Q: What is the target, and where is the site?

A: It is an HPr domain-containing protein, or one domain of it, from an unclassified Caudoviricetes virus. The site spans helices, strands and loops, with both hydrophobic and acidic patches.

Q: The binder is an antibody Fv, and these are the starting sequences.

Target: MTKYKIHFHTPEEVKAFVEFASQQNYDIDISLNHYTIDAKSIMGIFSLDLSKELIITFHCSDEEAKEFYENFQKLLDN

Binder: VH: QVQLKESGPGLVAPSQSLSITCTVSGFSDTNLIVHWVRQPPGKGLEWLGIIGNFDYPYYDSALMSRLSISKDNSKSQVFLKMNSLQSTDTAMYYCASIKITDDGIKIYWGQGTLVTVSA VL: DVLMTQTPLSLPVSLGDQASISCRSSQILQNRNGEELLEWYLQKPGQSPKLLIYKLSNLHSGVPDRFSGSGSGTDFTLKISGVEAEDLGVYYCFQTAYDTATFGGGTQLEIK

How are residues labelled, and what is the evidence?

A: H: and L: mark the heavy and light chains, each numbered sequentially; unprefixed residues are the target's. All structures and outcomes are computed, not measured. Each variant is compared with the parent sequence, the best design so far.

Q: H:F54 sits against F8 through P11, V14, F46 and L50, while H:I98, H:I105 and L:L37 only graze the target. Is H:F54Y/H:I98L/H:I105V/L:L37I predicted to be good or bad for binding?

A: Very bad, with no reliable pose. Tyrosine's hydroxyl may suit that largely hydrophobic patch poorly, but no change is isolated.

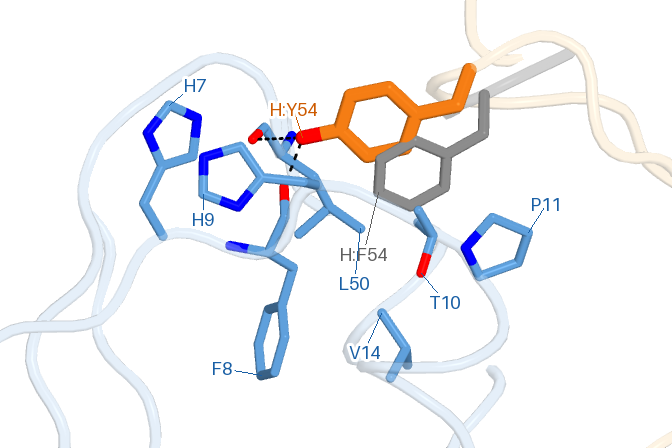
H:F54Y near F8, P11, V14 and L50, with old side chains gray, new ones orange and target residues blue. Here and below, any dashes link polar atoms that lie close in one sampled model; a bond that most other predictions lack is treated as absent in the text.

Q: H:Y58 contacts M43 and F46, H:D102 meets H34, L:R32 salt-bridges D27 and D29, and L:K55 contacts Y35 and T36. Is H:Y58T/H:D102F/L:R32K/L:K55S worth pursuing?

A: No, predicted binding is far worse, and the pose is uncertain. Shortening H:Y58 and L:K55 may remove too much packing.

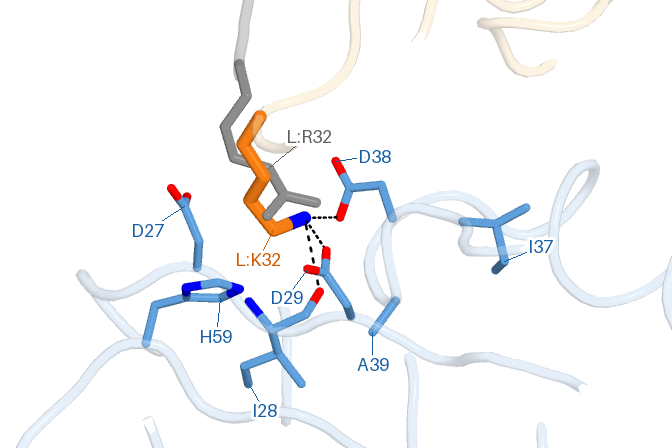
L:R32K near D27, D29 and D38.

Q: In CDR-L1, L:Q30 brushes D38 and L:N33 has no steady contact. Does L:Q30G/L:N33T tighten or loosen the modelled complex?

A: It tightens it and becomes the parent sequence. Neither position gains contacts, but L:N31's backbone now hydrogen-bonds to D38, while H:I50 loses M43 and L:A97 loses S41. Glycine may let the loop settle differently.

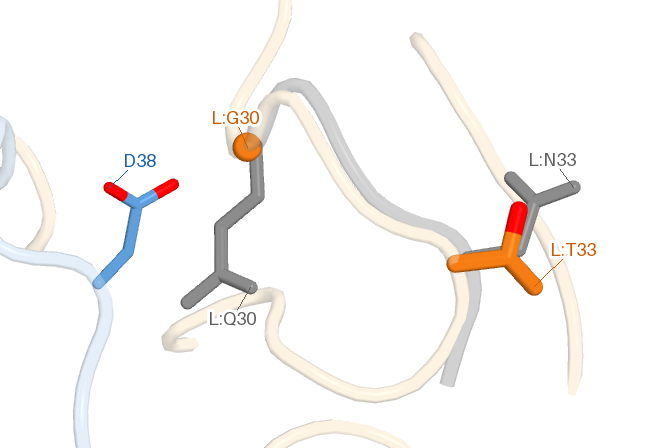
L:Q30G/L:N33T beside D38.

Q: H:F54 covers the P11 and F46 patch, L:R32 holds D27, D29 and H59, H:T101 skims Y35, and L:A101 skims M43. What is the predicted outcome of H:F54I/H:T101V/L:R32L/L:A101L?

A: Severely impaired binding, with no dependable pose. Leucine offers the aspartates no polar partner, one possible cause among several.

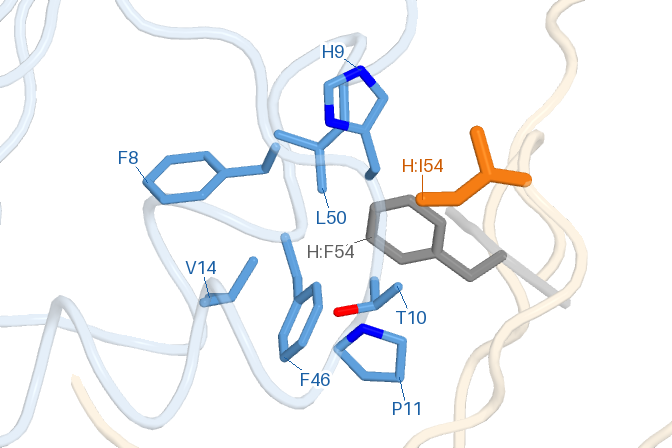
H:F54I near P11, F46 and L50.

Q: H:I33 rests on S47, H:Y56 contacts P11 and hydrogen-bonds to K15, L:N31 bonds to D38, and L:L37 grazes I37, S41 and G44. Would H:I33W/H:Y56F/L:N31R/L:L37N bind weaker or stronger?

A: Much weaker, the model predicts. H:W33 reaches F46, S47 and L48, but H:F56 loses K15, L:K55 loses Y35, and L:R31 lies against the likewise positive K40. Repulsion and lost bonds may outweigh the extra packing.

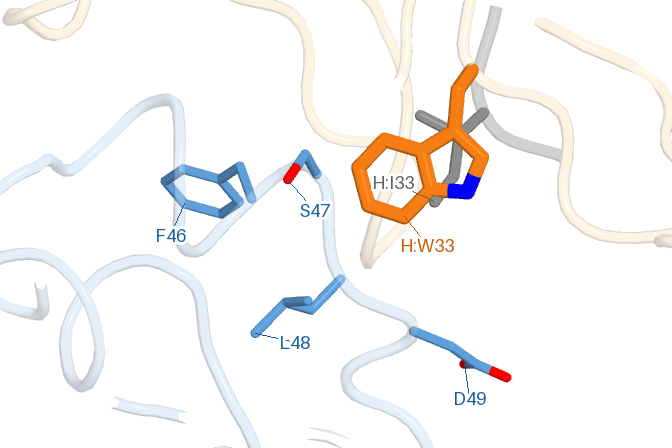
H:I33W near F46, S47 and L48.

Q: L:G34 has no steady contact. Does L:G34V impair predicted binding?

A: Yes. Valine packs against T36, I37 and D38 and forms a backbone bond with D38, but L:N31 loses its D38 bond and L:R32 loses H59. The added bulk probably displaces the loop.

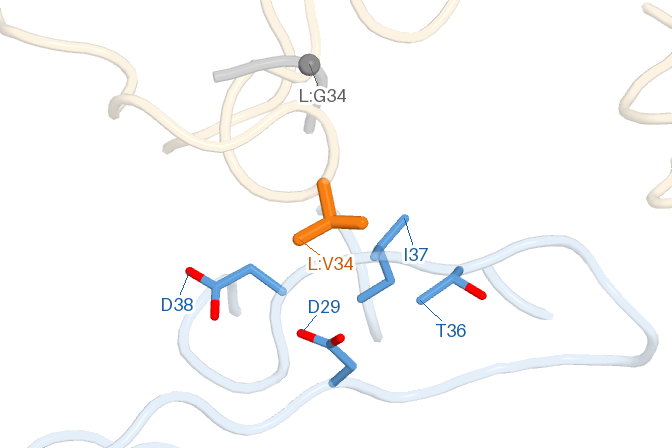
L:G34V near T36, I37 and D38, with the old binder laid onto the new pose.

Q: H:N53 hydrogen-bonds to the backbone of F46, L48 and L50, H:I105 contacts Y35, L:T96 meets M43 and G44, and L:A101 skims M43. Good or bad in the model: H:N53Y/H:I105M/L:T96V/L:A101M?

A: Very bad; no convincing pose emerges. Tyrosine probably cannot reproduce the compact amide's backbone bonds, though the other changes may contribute.

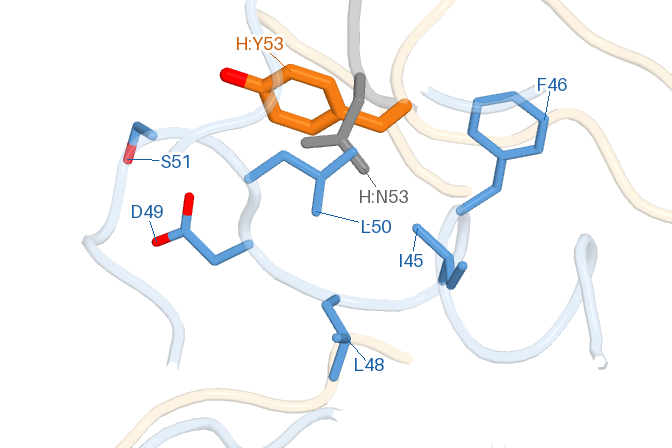
H:N53Y near F46, L48 and L50.

Q: H:F54 lies against F8 through P11, F46 and L50, and L:A97 grazes K40 through M43. Is H:F54L/L:A97G worth pursuing?

A: No, it is predicted to bind far worse. Without a trustworthy pose, the contacts cannot show whether either change or their combination is responsible.

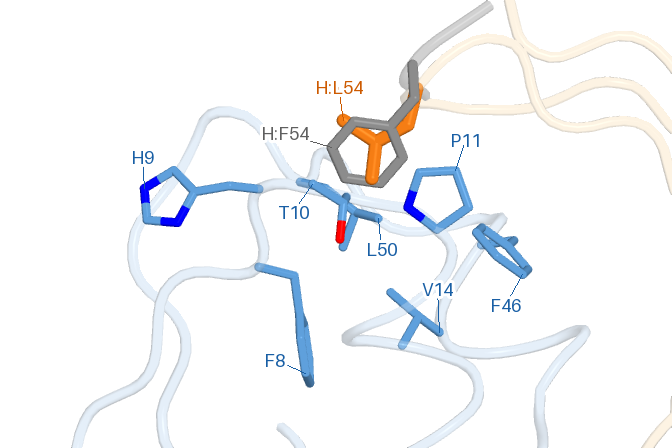
H:F54L near P11, F46 and L50.

Q: H:N31 bonds to D49, H:I100 contacts Y35 and L48, H:D102 meets H34, and L:Y98 brushes I42 and M43. Does H:N31D/H:I100T/H:D102P/L:Y98M tighten or loosen the modelled complex?

A: It loosens it. H:D31 loses the D49 bond, H:T100 trades L48 for L32, and H:P102 and L:M98 make only glancing contact. Facing D49 with another acid and shrinking a hydrophobic side chain plausibly both cost something.

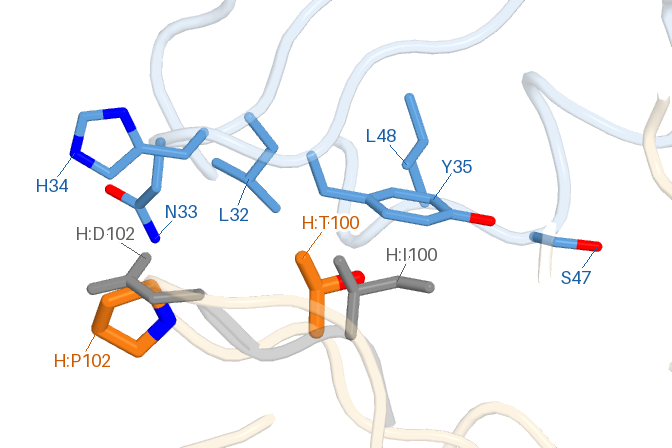
H:I100T/H:D102P near L32, H34, Y35 and L48.

Q: H:F54 covers P11 and F46, H:G104 skims Y35, L:G30 skims D38, and L:R32 pairs with D27 and D29. What outcome is expected for H:F54L/H:G104A/L:G30K/L:R32E?

A: Greatly impaired binding, and the pose is unresolved. Glutamate would face two aspartates, and replacing two glycines may strain the loops.

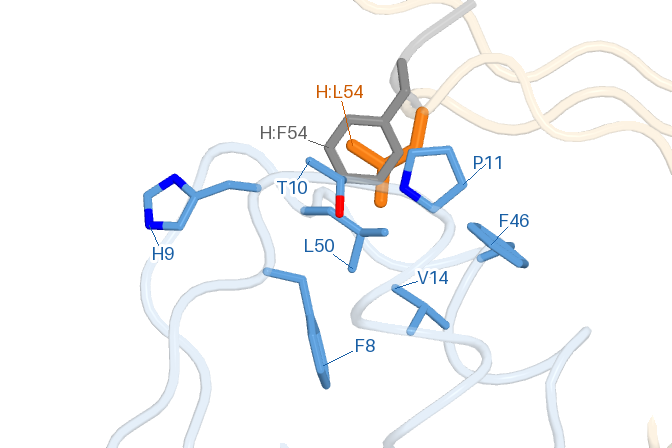
H:F54L beside P11, F46 and L50.

Q: L:R32 holds D27, D29 and H59, while L:K55 contacts Y35 and bonds to T36's backbone. Would L:R32H/L:K55Y bind weaker or stronger?

A: Weaker, by prediction. Histidine bonds to D27 and H59 without the salt bridges, and tyrosine packs against Y35 and I37 without the T36 bond. L:N31 also loses D38 and H:I105 loses Y35. New bonds elsewhere apparently fail to compensate.

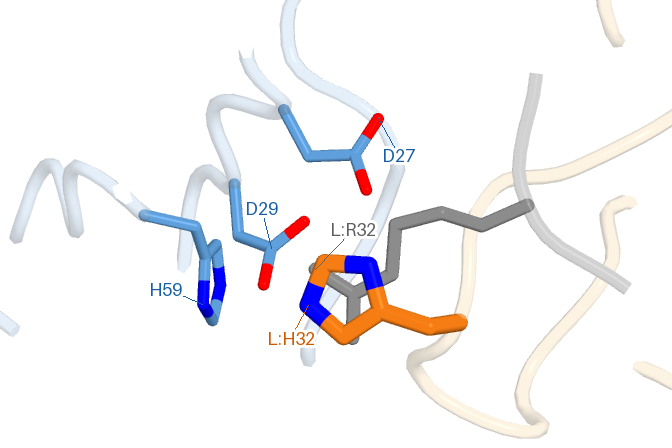
L:R32H near D27, D29 and H59.

Q: H:I33 rests on S47, H:F54 covers the P11 and F46 patch, L:R32 salt-bridges D27 and D29, and L:A101 skims M43. Does H:I33V/H:F54L/L:R32S/L:A101G impair predicted binding?

A: No, it improves it and becomes the parent sequence. H:V33 keeps S47, H:L54 keeps the patch except F8, L:S32 hydrogen-bonds to D27, and L:G101 still skims M43. H:I50 regains M43, H:Y58 reaches I42, and H:N53 adds a backbone bond to F46, though bonds to D38, D49 and L50 go. Smaller side chains together may allow closer seating. Leucine at H:54 and losing the salt bridges are thus tolerable in this combination.

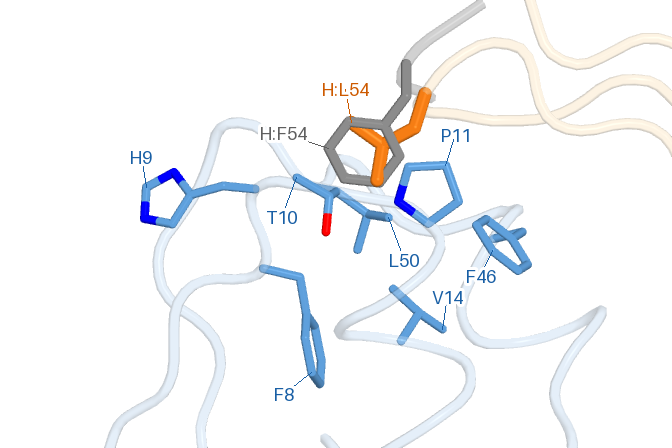
H:F54L against H9, P11, F46 and L50.

Q: L:L56, in CDR-L2, has no steady contact. Is L:L56V predicted to be good or bad for binding?

A: Good, and it is carried forward. Valine makes no steady contact either, but L:E35 now packs against D38. The effect is presumably indirect, perhaps through the seating of CDR-L1.

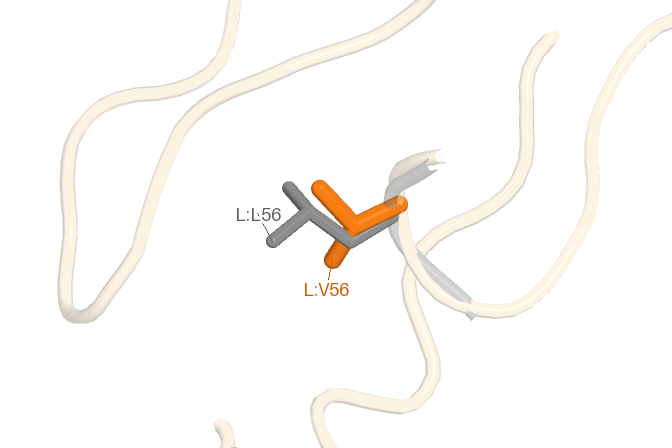
L:L56V, with no target residue close enough to draw.

Q: L:H60 lacks steady contacts, and L:Y98 shares a backbone hydrogen bond with M43. Is L:H60Y/L:Y98G worth pursuing?

A: No, computed binding is far worse. L:Y60 stays uninvolved, L:G98 loses the bond, and CDR-H3 loses packing with S47 and N33. Glycine may leave CDR-L3 too flexible to hold its backbone in place.

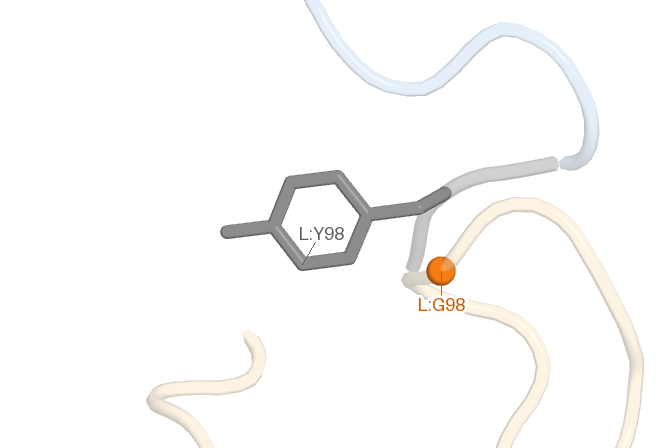
L:Y98G, with no target residue close enough to draw.

Q: H:Y56 bonds to K15, H:D102 to N33, and L:N31 to D29 and D38, while L:Y54 contacts Y35. Does H:Y56F/H:D102Q/L:N31E/L:Y54R tighten or loosen the modelled complex?

A: It loosens it greatly, leaving no reliable pose. Phenylalanine lacks the hydroxyl for K15, and glutamate would sit among aspartates; either could matter.

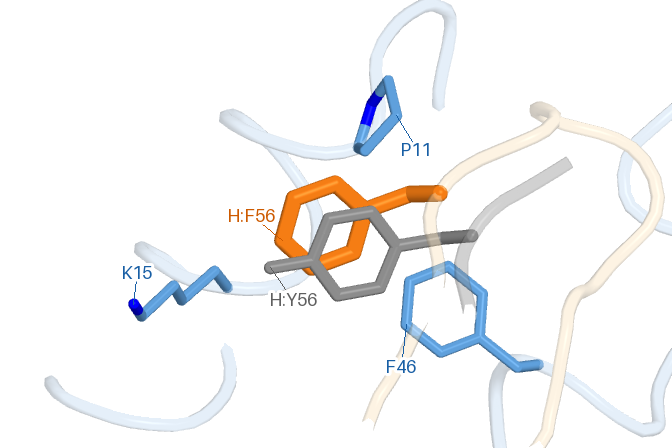
H:Y56F near P11, K15 and F46.

Q: H:G52 grazes F46, H:L54 covers the P11 and F46 patch, L:S32 bonds to D27, and L:D99 brushes I42 and M43. What is the predicted outcome of H:G52T/H:L54S/L:S32K/L:D99S?

A: Severely impaired binding, without a credible pose. Serine probably leaves the hydrophobic patch uncovered, and threonine may crowd F46.

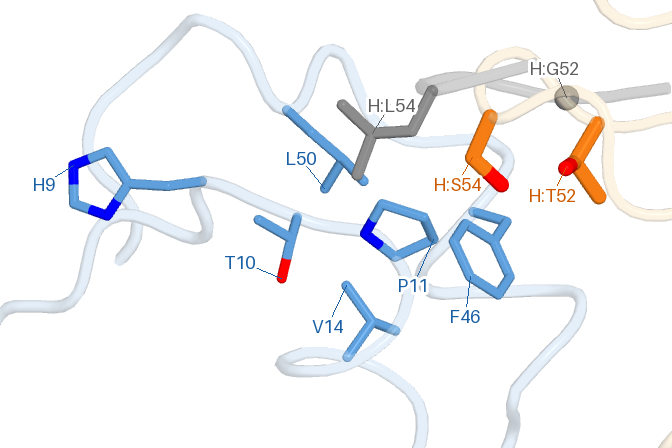
H:L54S/H:G52T near P11, F46 and L50.

Q: L:N31 contacts D27 and bonds to D29 and D38, and L:A97's backbone bonds to S41. Would L:N31S/L:A97G bind weaker or stronger?

A: Weaker, in the model. Glycine keeps the S41 bond, but serine retains only the D27 contact, L:T33 loses its D29 bond, and H:Y58 loses M43. Serine seems too short to bridge the aspartates.

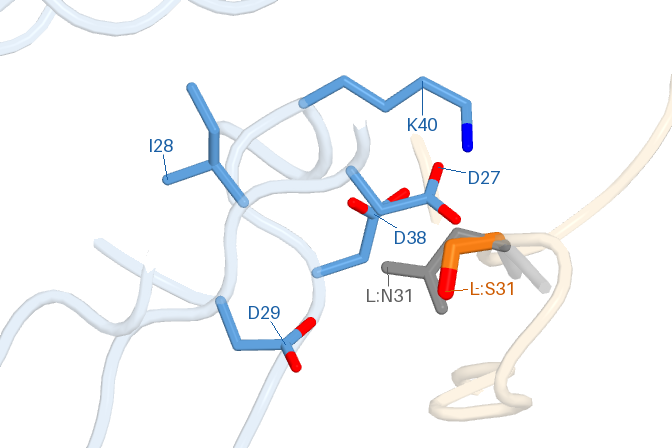
L:N31S near D27, D29 and D38.

Q: H:G52 only grazes F46, and L:G34 has no steady contact. Does H:G52A/L:G34V impair predicted binding?

A: Yes. Alanine packs against F46 and valine against D29, T36 and I37, but L:E35 loses T36 and I37. As when L:G34V stands alone, valine seems to gain contacts at its neighbours' expense.

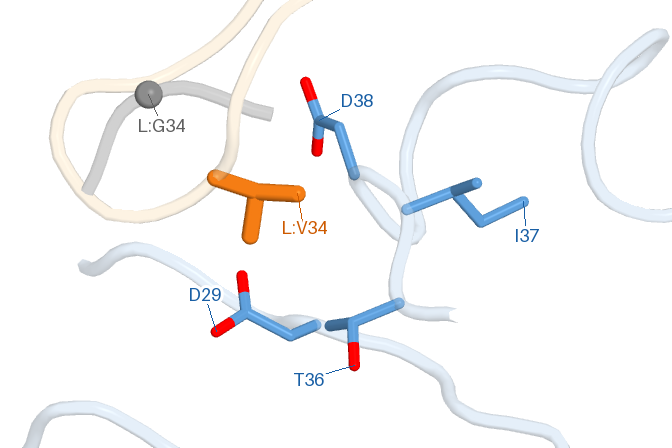
L:G34V near D29, T36 and I37.

Q: Which design is best overall?

A: The one carrying H:I33V/H:F54L and L:Q30G/L:R32S/L:N33T/L:L56V/L:A101G. Its interface is modelled with confidence, and its predicted binding is far better than the start's.

Final sequences: VH: QVQLKESGPGLVAPSQSLSITCTVSGFSDTNLVVHWVRQPPGKGLEWLGIIGNLDYPYYDSALMSRLSISKDNSKSQVFLKMNSLQSTDTAMYYCASIKITDDGIKIYWGQGTLVTVSA VL: DVLMTQTPLSLPVSLGDQASISCRSSQILGNSTGEELLEWYLQKPGQSPKLLIYKVSNLHSGVPDRFSGSGSGTDFTLKISGVEAEDLGVYYCFQTAYDTGTFGGGTQLEIK

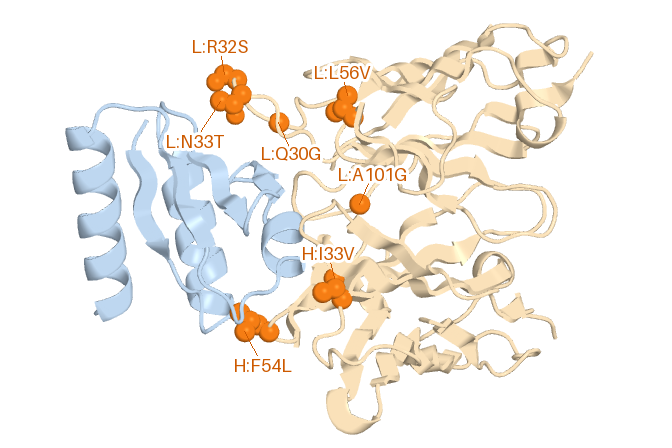
The whole final complex, with the target pale blue, the binder pale orange and changed side chains as orange spheres.

Q: What does this target want from a binder?

A: The predictions favor hydrophobic cover over P11, I42, M43 and F46, supplied by leucine at H:54, tyrosines at H:56 and H:58, and H:W47 and H:I50. H:N53's amide bonds to the target's backbone, and H:Y56's hydroxyl suits K15. Y35 takes packing from H:I100, H:I105, L:Y54 and L:K55, while CDR-L3's backbone holds S41 and M43.

At D27, D29 and D38, they favor small, neutral hydrogen-bonding side chains: L:N31, L:S32 and L:T33. They disfavor valine at L:34 and, less certainly because those changes come in groups, added acids facing the aspartates, arginine near K40, a small polar residue at H:54, and glycine at L:98. Extra contacts alone do not ensure better predicted binding.